Target, a Halobacteriales protein of the polyketide cyclase / dehydrase and lipid transport family: MDAVELSTVVDVPREEAFEFLLDFTNHERYSEYVSDVTRRGDGSVGTRFDITLQWWKLSYTLTPAVTGLDRPNRIDWRIPKDVHARGYWGLEPADERPDAADAAADGGRSTGEDGPATRIRLRIEFDRQRSRLGRLRLPPMVSTDWVLRRIKPLAAREAQQVFERAVADLEGERRPVDLEFHVRPSTI

Starting design, a 63-residue helical minibinder: MSEEEKIFAFAYQAFVFAARHSDSPEIKNLSDEEVRELFEEMKKEKGEEELLRFVAFFVGPSL

The two are predicted to dock like this:
């Protein structure tokens, strides 16, 4: 099973970050490829979201479901069809203070003047054997090495942009985001 | 094979997957040849960089 795990520190309390992350509809604007996010449910376990991806004339709807909640520390979710992914948002106190974020957040939208910071963590696990995406076959002229050199950096850049926009909304002011990658795509 | 040819070959595989799983029945039910024709139409509108980003976004995390 392949996994992606990344994290960053935000200058807001865990409780605020948790509620922001739990409502996936907040994230509709952060990727140019997401055209709609609709919630079905009240935010408790069993809530589903319809995330519509749009590119050119193609659209596809992912339907993650919330499978567990440990407020304000953890949101578990899964995508049961086609992709067969699962993951979580994890929230923990940060050991470091984002001094630049404190200065940037003095506009009154942040609760973190000298207050707690939160490390938010995203982990996504893919079951390639069951995933319909895992049935994509590399063209004969495309190697795994080419994929790692050309494709993975672009995916990382997209994640960087999404997180920068999300953190800006959460903190009330845009800043560079220090996105840490803890699990990279399989390389042996 | 050139970088452009690699990009288009891989983009075609991702495009076929996206078409087969499309929310639109009209696209989802296209024949293999009709999907190929739609891909050629798309190529006239998009450049290499945009296609590579499409591949990276839709299939990159799963590779």
């Amino acid at each position: 099973m392949d996994a992606v795990e990344l994290s960053t520190v935000v200058d807001v309390p865990r409780e605020e970050a948790f509620e922001f992350l739990l409502d996936f509809t907040n994230h509709e604007r952060y990727s140019e490829y997401v055209s709609d996010v609709t919630r079905r449910g009240d935010g408790s376990v069993g809530t589903r979201f319809d995330i519509t991806l749009q590119w050119w004339k193609l659209s596809y709807t992912l339907t993650p479901a919330v499978t567990g909640l440990d407020r304000p520390n953890r949101i578990d979710w899964r995508i049961p069809k086609d992709v067969h992914a699962r993951g979580y948002w994890g929230l923990e106190p940060a050991d470091e203070r984002p001094d630049a974020a404190d200065a940037a957040a003095d506009g009154g939208r942040s609760t973190g003047e000298d207050g707690p910071a939160t490390r938010i963590r995203l982990r996504i696990e893919f079951d390639r054997q069951r995933s319909r995406l895992g049935r994509l076959r590399l063209p004969p002229m495309v190697s795994t090495d080419w994929v790692l050199r050309r494709i993975k950096p672009l995916a990382a850049r997209e994640a960087q942009q999404v997180f920068e926009r999300a953190v800006a909304d959460l903190e009330g002011e845009r800043r560079p985001v220090d996105l840490e990658f803890h699990v990279r795509p399989s390389t042996i | 094979m050139s970088e452009e040819e690699k990009i288009f070959a891989f983009a075609y595989q991702a495009f076929v997957f996206a078409a087969r799983h499309s929310d639109s029945p009209e696209i989802k039910n296209l024949s293999d040849e009709e999907v190929r024709e739609l891909f050629e139409e798309m190529k006239k509108e998009k450049g290499e960089e945009e296609l590579l980003r499409f591949v990276a976004f839709f299939v990159g995390p799963s590779l």

The site on the target was largely hydrophobic. One side consisted of strands and a loop running from Leu53 to Thr61, including Trp55 and Trp56. The other ran from Arg132 through a loop holding Leu136, Leu138 and Pro139 into a helix bearing Trp146, Ile151 and Leu154. The binder's first and fourth helices reached both sides, while its third lay against Trp55 and Trp56.

Every structure here, and every gain, loss or tie in binding, was estimated by computation and not measured. Each variant was compared with the parent, the best design up to that point.

L51F changed a residue in the binder's fourth helix, where Leu51 had packed against the target's Trp55. The predicted effect of L51F on binding was favorable. Phe51 kept that contact and also reached the target's Leu58, so the broader ring probably covered more of this nonpolar patch. The first helix shifted its contacts too: the binder's Phe10 gained the target's Leu136 and Ile151, while the binder's Glu3 lost its salt bridge to Arg150. This variant became the parent.

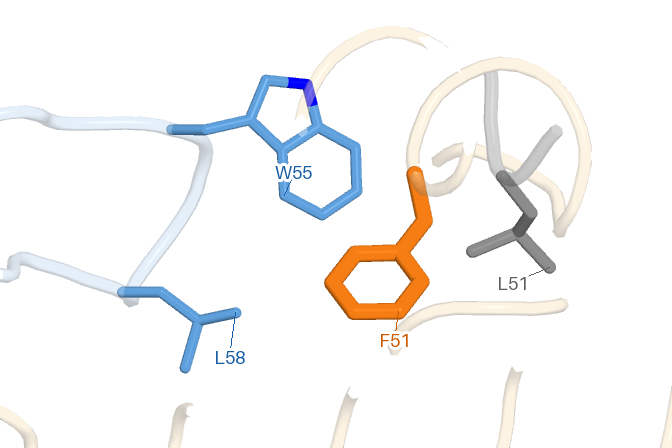
L51F beside the target's Trp55 and Leu58, with the old side chain in gray, the new one in orange and target residues in blue. Dashes in these pictures mark polar contacts in a single prediction; the text goes by what most predictions agree on, which may be fewer bonds.

S22N fell in the loop after the binder's first helix, where Ser22 had only grazed the target's Ser59. Once S22N was in the sequence, the predicted affinity was higher. Asn22 packed against Ser59 and hydrogen-bonded to its backbone, and the binder's neighboring Asp23 gained a hydrogen bond to the same residue. The longer polar side chain seemed able to reach a strand backbone that serine could not. The edit was carried forward.

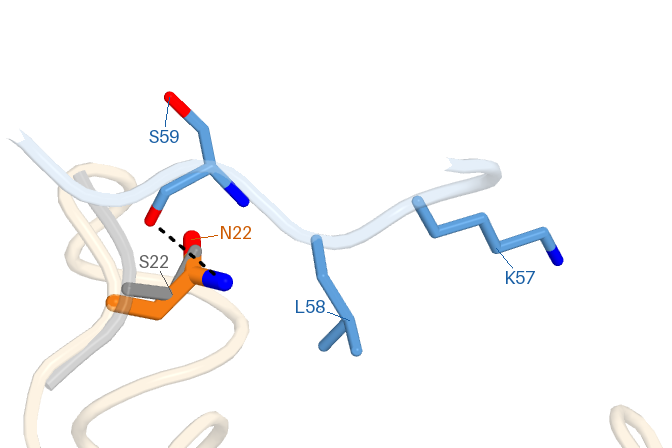
S22N with the target's Lys57, Leu58 and Ser59.

F58L replaced a ring in the fourth helix that had rested on the target's Leu53, Tyr60 and Arg132. This variant was predicted to bind about as tightly as the parent. Of those partners, the new leucine kept only Leu53, while the binder's Phe54 picked up the target's Leu58. A smaller hydrophobic side chain apparently sufficed, perhaps because neighboring contacts made up the difference. The parent was retained.

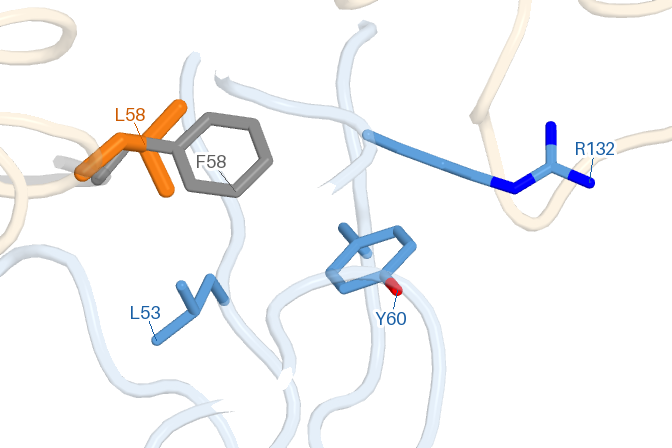
F58L with the target's Leu53, Tyr60 and Arg132.

K46F altered the third helix, where Lys46 had lain against the target's Trp55 and Trp56. In the K46F variant, modelled recognition of the target matched that of the parent. Phe46 touched the same tryptophans, suggesting that the hydrocarbon stretch of lysine had already supplied what a ring could offer. Elsewhere, the binder's Asn22 lost its hydrogen bond and its Phe54 gained a contact with the target's Leu58. The edit was not kept.

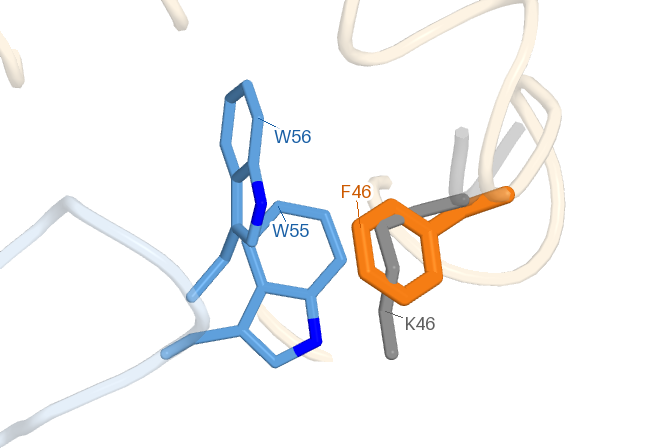
K46F with the target's Trp55 and Trp56.

D23G removed a side chain from the loop after the first helix. Asp23 had paired backbone to backbone with the target's Ser59, hydrogen-bonded to Ser59 and Thr61, and packed against Ser59 and Tyr60. The computed effect of D23G on binding was detrimental. Gly23 made no lasting contact with the target, and the hydrogen bond from the binder's Asn22 disappeared as well. Glycine has no carboxylate to accept hydrogen bonds, and its flexibility may have freed the loop from the shape needed to pair with the strand. Asp23 stayed.

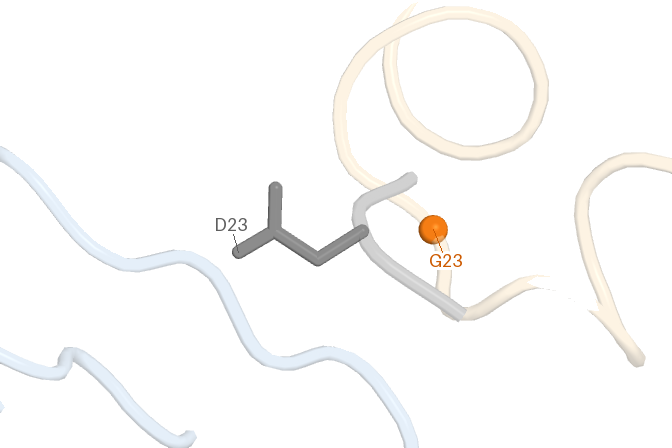
D23G, with the old binder laid onto the new pose and no target residue near enough to be drawn.

H21L sat at the end of the first helix, where His21 had packed on the target's Tyr60. With H21L in place, affinity was expected to be higher. Leu21 touched both Tyr60 and Arg132, and the binder's nearby Phe17 gained the target's Arg135, although some contacts near the binder's N-terminus were lost. A nonpolar side chain plausibly suited the tyrosine ring and the aliphatic part of the arginine better than a polar imidazole did. This variant became the parent.

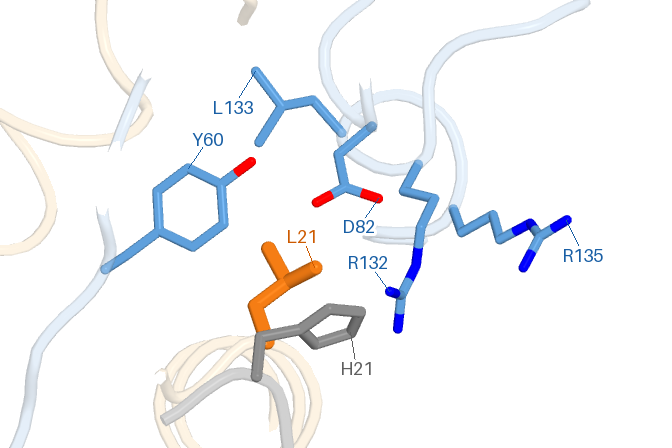
H21L with the target's Tyr60, Asp82, Arg132, Leu133 and Arg135.

E41K reversed a charge in the third helix, where Glu41 had packed on the target's Trp56 and formed a salt bridge with its Lys57. The prediction put this variant on par with the parent. Lys41 still lay against Trp56, but now placed a positive charge near Lys57. The salt bridge therefore seemed to be worth little, as is common for ion pairs that water can reach. The parent was unchanged.

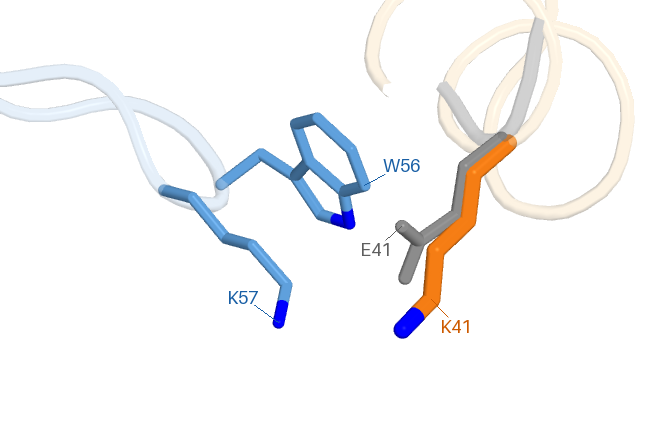
E41K with the target's Trp56 and Lys57.

E45D shortened another acid in that helix, Glu45, which had hydrogen-bonded to the target's Trp56 and packed against it. The E45D variant was predicted to recognize the target as well as the parent did. Asp45 preserved both interactions, so the shorter reach appeared to be enough. The edit was not carried forward.

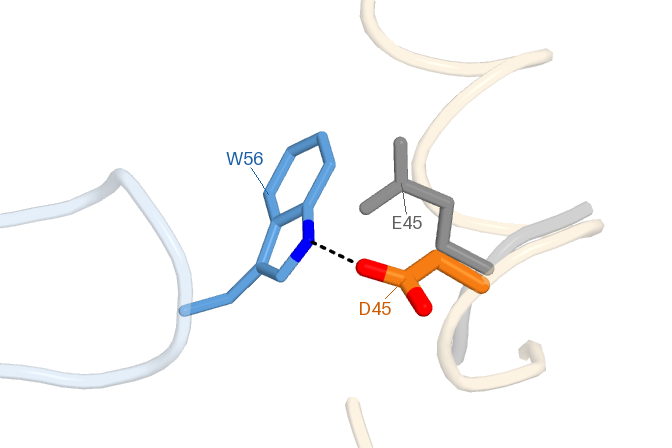
E45D with the target's Trp56.

N22D returned to the binder's loop, where Asn22 had hydrogen-bonded to the backbone of the target's Ser59. The modelled effect of N22D on binding was neutral. Asp22 also bonded to that backbone. Asparagine and aspartate are similar in length and both offer an oxygen as an acceptor, which suggested that reach mattered more here than charge. Asn22 was retained.

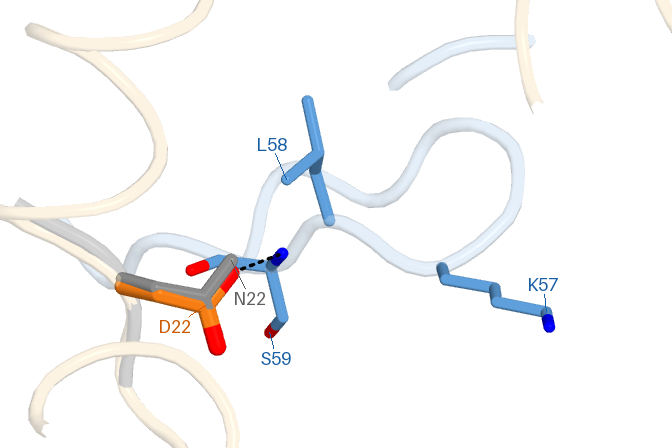
N22D with the target's Lys57, Leu58 and Ser59.

F58Y added a hydroxyl to the binder's Phe58, which in this parent had packed on the target's Leu53 and Tyr60. After F58Y, the predicted affinity was unchanged. Tyr58 held the same contacts, and its hydroxyl found no lasting partner on the target. Taken with the earlier leucine, this suggested that the position accepted various sizeable, mostly nonpolar side chains. The parent stood.

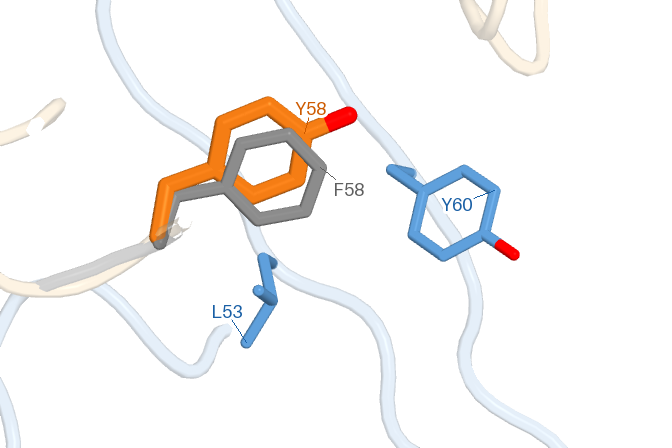
F58Y with the target's Leu53 and Tyr60.

F10A cut back a ring in the first helix that had packed among the target's Leu138, Trp146 and Ile151. This variant was predicted to bind more loosely than the parent. Ala10 only brushed the target's Pro139, Val142 and Trp146, and the binder's Leu63 lost its contact with the target's Val147. A methyl group probably left unfilled the hydrophobic space between the target's loop and helix. Phe10 stayed.

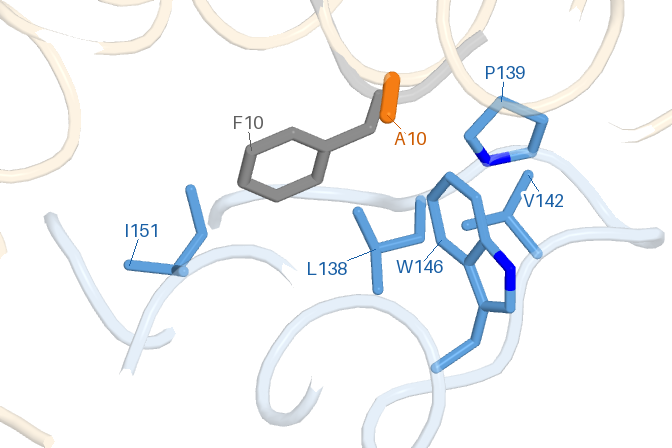
F10A with the target's Leu138, Pro139, Val142, Trp146 and Ile151.

S24D put an acid into the binder's loop at Ser24, which had made only glancing contact with the target's Ser59. In the S24D variant, computed recognition of the target equalled the parent's. Asp24 remained just as peripheral, which likely explained the tie. The binder's Asn22 again lost its hydrogen bond without an evident cost, a caution against crediting that bond alone for the earlier predicted gain. The edit was dropped.

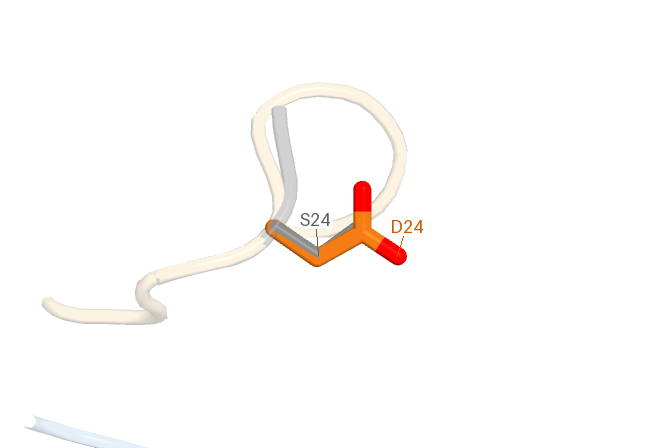
S24D, with no target residue near enough to be drawn.

L52K introduced a charge into the fourth helix, where Leu52 had lightly touched the target's Arg150, Ile151 and Leu154. The effect of L52K on binding was predicted to be unfavorable. Lys52 grazed only Leu154. The binder's Arg53 gained salt bridges to the target's Glu32 and Glu158, but the binder's Phe17, Phe51 and Phe57 each lost some packing. A positive charge may have been poorly suited to a nonpolar patch bordered by Arg150, and the new ion pairs evidently did not compensate. Leu52 was retained.

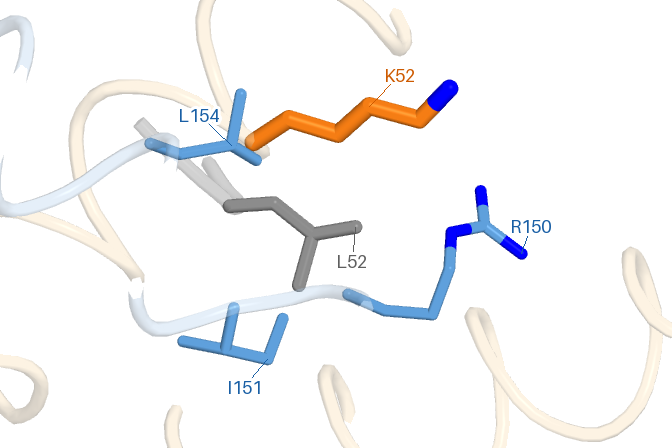
L52K with the target's Arg150, Ile151 and Leu154.

F8Y+A18L+V59M combined edits in the first and fourth helices. The binder's Phe8 had made no lasting target contact, its Ala18 had skimmed the target's Leu58, and its Val59 had packed on the target's Leu136. Once all three were in the sequence, the modelled affinity was higher. Tyr8, Leu18 and Met59 had much the same contacts as their predecessors, while the binder's Leu52 now packed on the target's Ile151. The larger side chains may have adjusted how the helices sat, but the contacts offered little explanation, and no single edit could be credited. All three were carried forward.

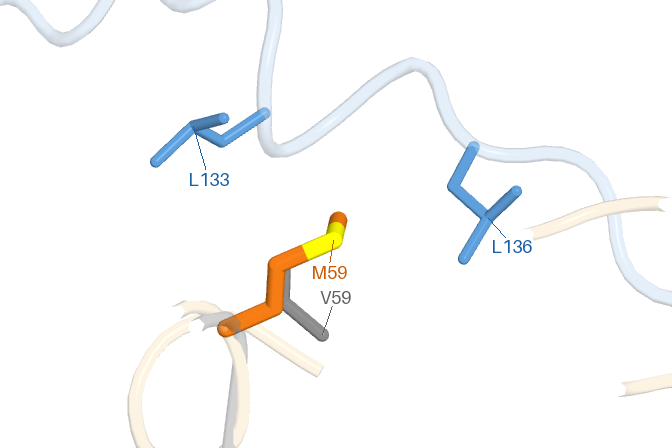
V59M, one of the three edits, with the target's Leu133 and Leu136.

M1A+E3D+A9G trimmed side chains near the binder's N-terminus. Met1 had packed on the target's Met141, Glu3 had packed on and hydrogen-bonded to Trp146, and Ala9 had rested on Pro139. The predicted binding of this variant was comparable to the parent's. Ala1 still touched Met141, and Asp3 kept the hydrogen bond without the packing. Gly9 scarcely reached Pro139, and the binder's Lys6 gained a contact with Met141. These edge contacts seemed to matter little as a group, though opposing effects could have cancelled. None of the edits was kept.

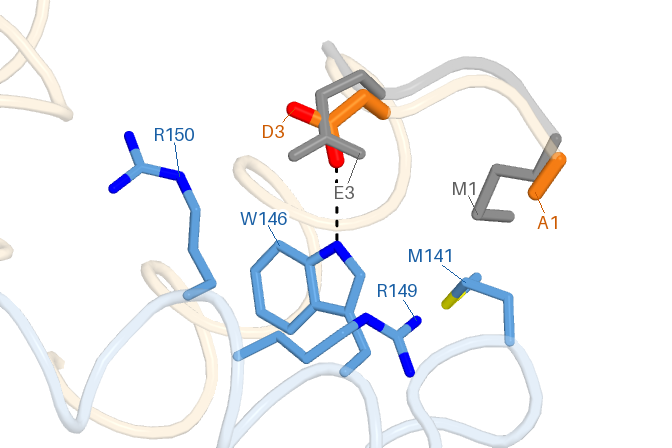
E3D and M1A with the target's Met141, Trp146, Arg149 and Arg150.

R20K swapped one basic residue for another late in the first helix, where Arg20 had hardly touched the target's Arg132. In the R20K variant, predicted recognition of the target was no different from the parent's. Lys20 was equally marginal and carried the same charge, so the interface probably saw little change. The parent was retained.

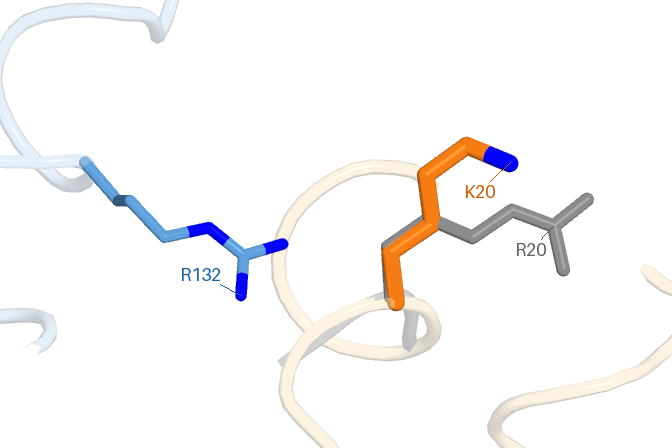
R20K with the target's Arg132.

The best design overall carried F8Y+A18L+H21L+S22N+L51F+V59M. It was predicted to bind far better than the starting design, and its interface was modelled with confidence.

Final design: MSEEEKIYAFAYQAFVFLARLNDSPEIKNLSDEEVRELFEEMKKEKGEEEFLRFVAFFMGPSL

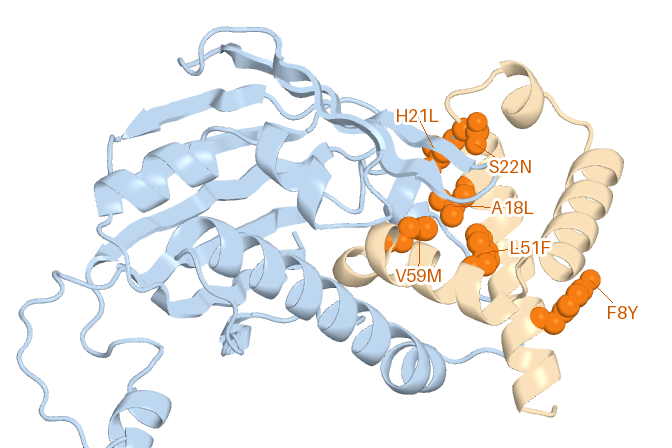
The whole final complex, with the target in pale blue, the binder in pale orange and the side chains that differ from the start as orange spheres.

Overall, the predictions favored broad hydrophobic packing together with a polar anchor on the target's strand. The binder did best with a large nonpolar residue such as Phe10 among the target's Leu138, Trp146 and Ile151, an aromatic Phe51 over Trp55 and Leu58, a nonpolar Leu21 against Tyr60 and Arg132, and Leu52 beside Ile151. For the anchor, they favored the binder's Asp23 bonded to the target's Ser59 and Thr61, with Asn or Asp at position 22 reaching the Ser59 backbone. Tyr8, Leu18 and Met59 in the binder were supported only as a set.

Binder position 58 accepted Phe, Leu or Tyr, and positions 20, 24, 41, 45 and 46 tolerated the changes tried, including loss of the salt bridge to the target's Lys57. The predictions argued against shrinking Phe10 to alanine, putting glycine in place of Asp23, and introducing lysine at position 52, even when new salt bridges formed nearby.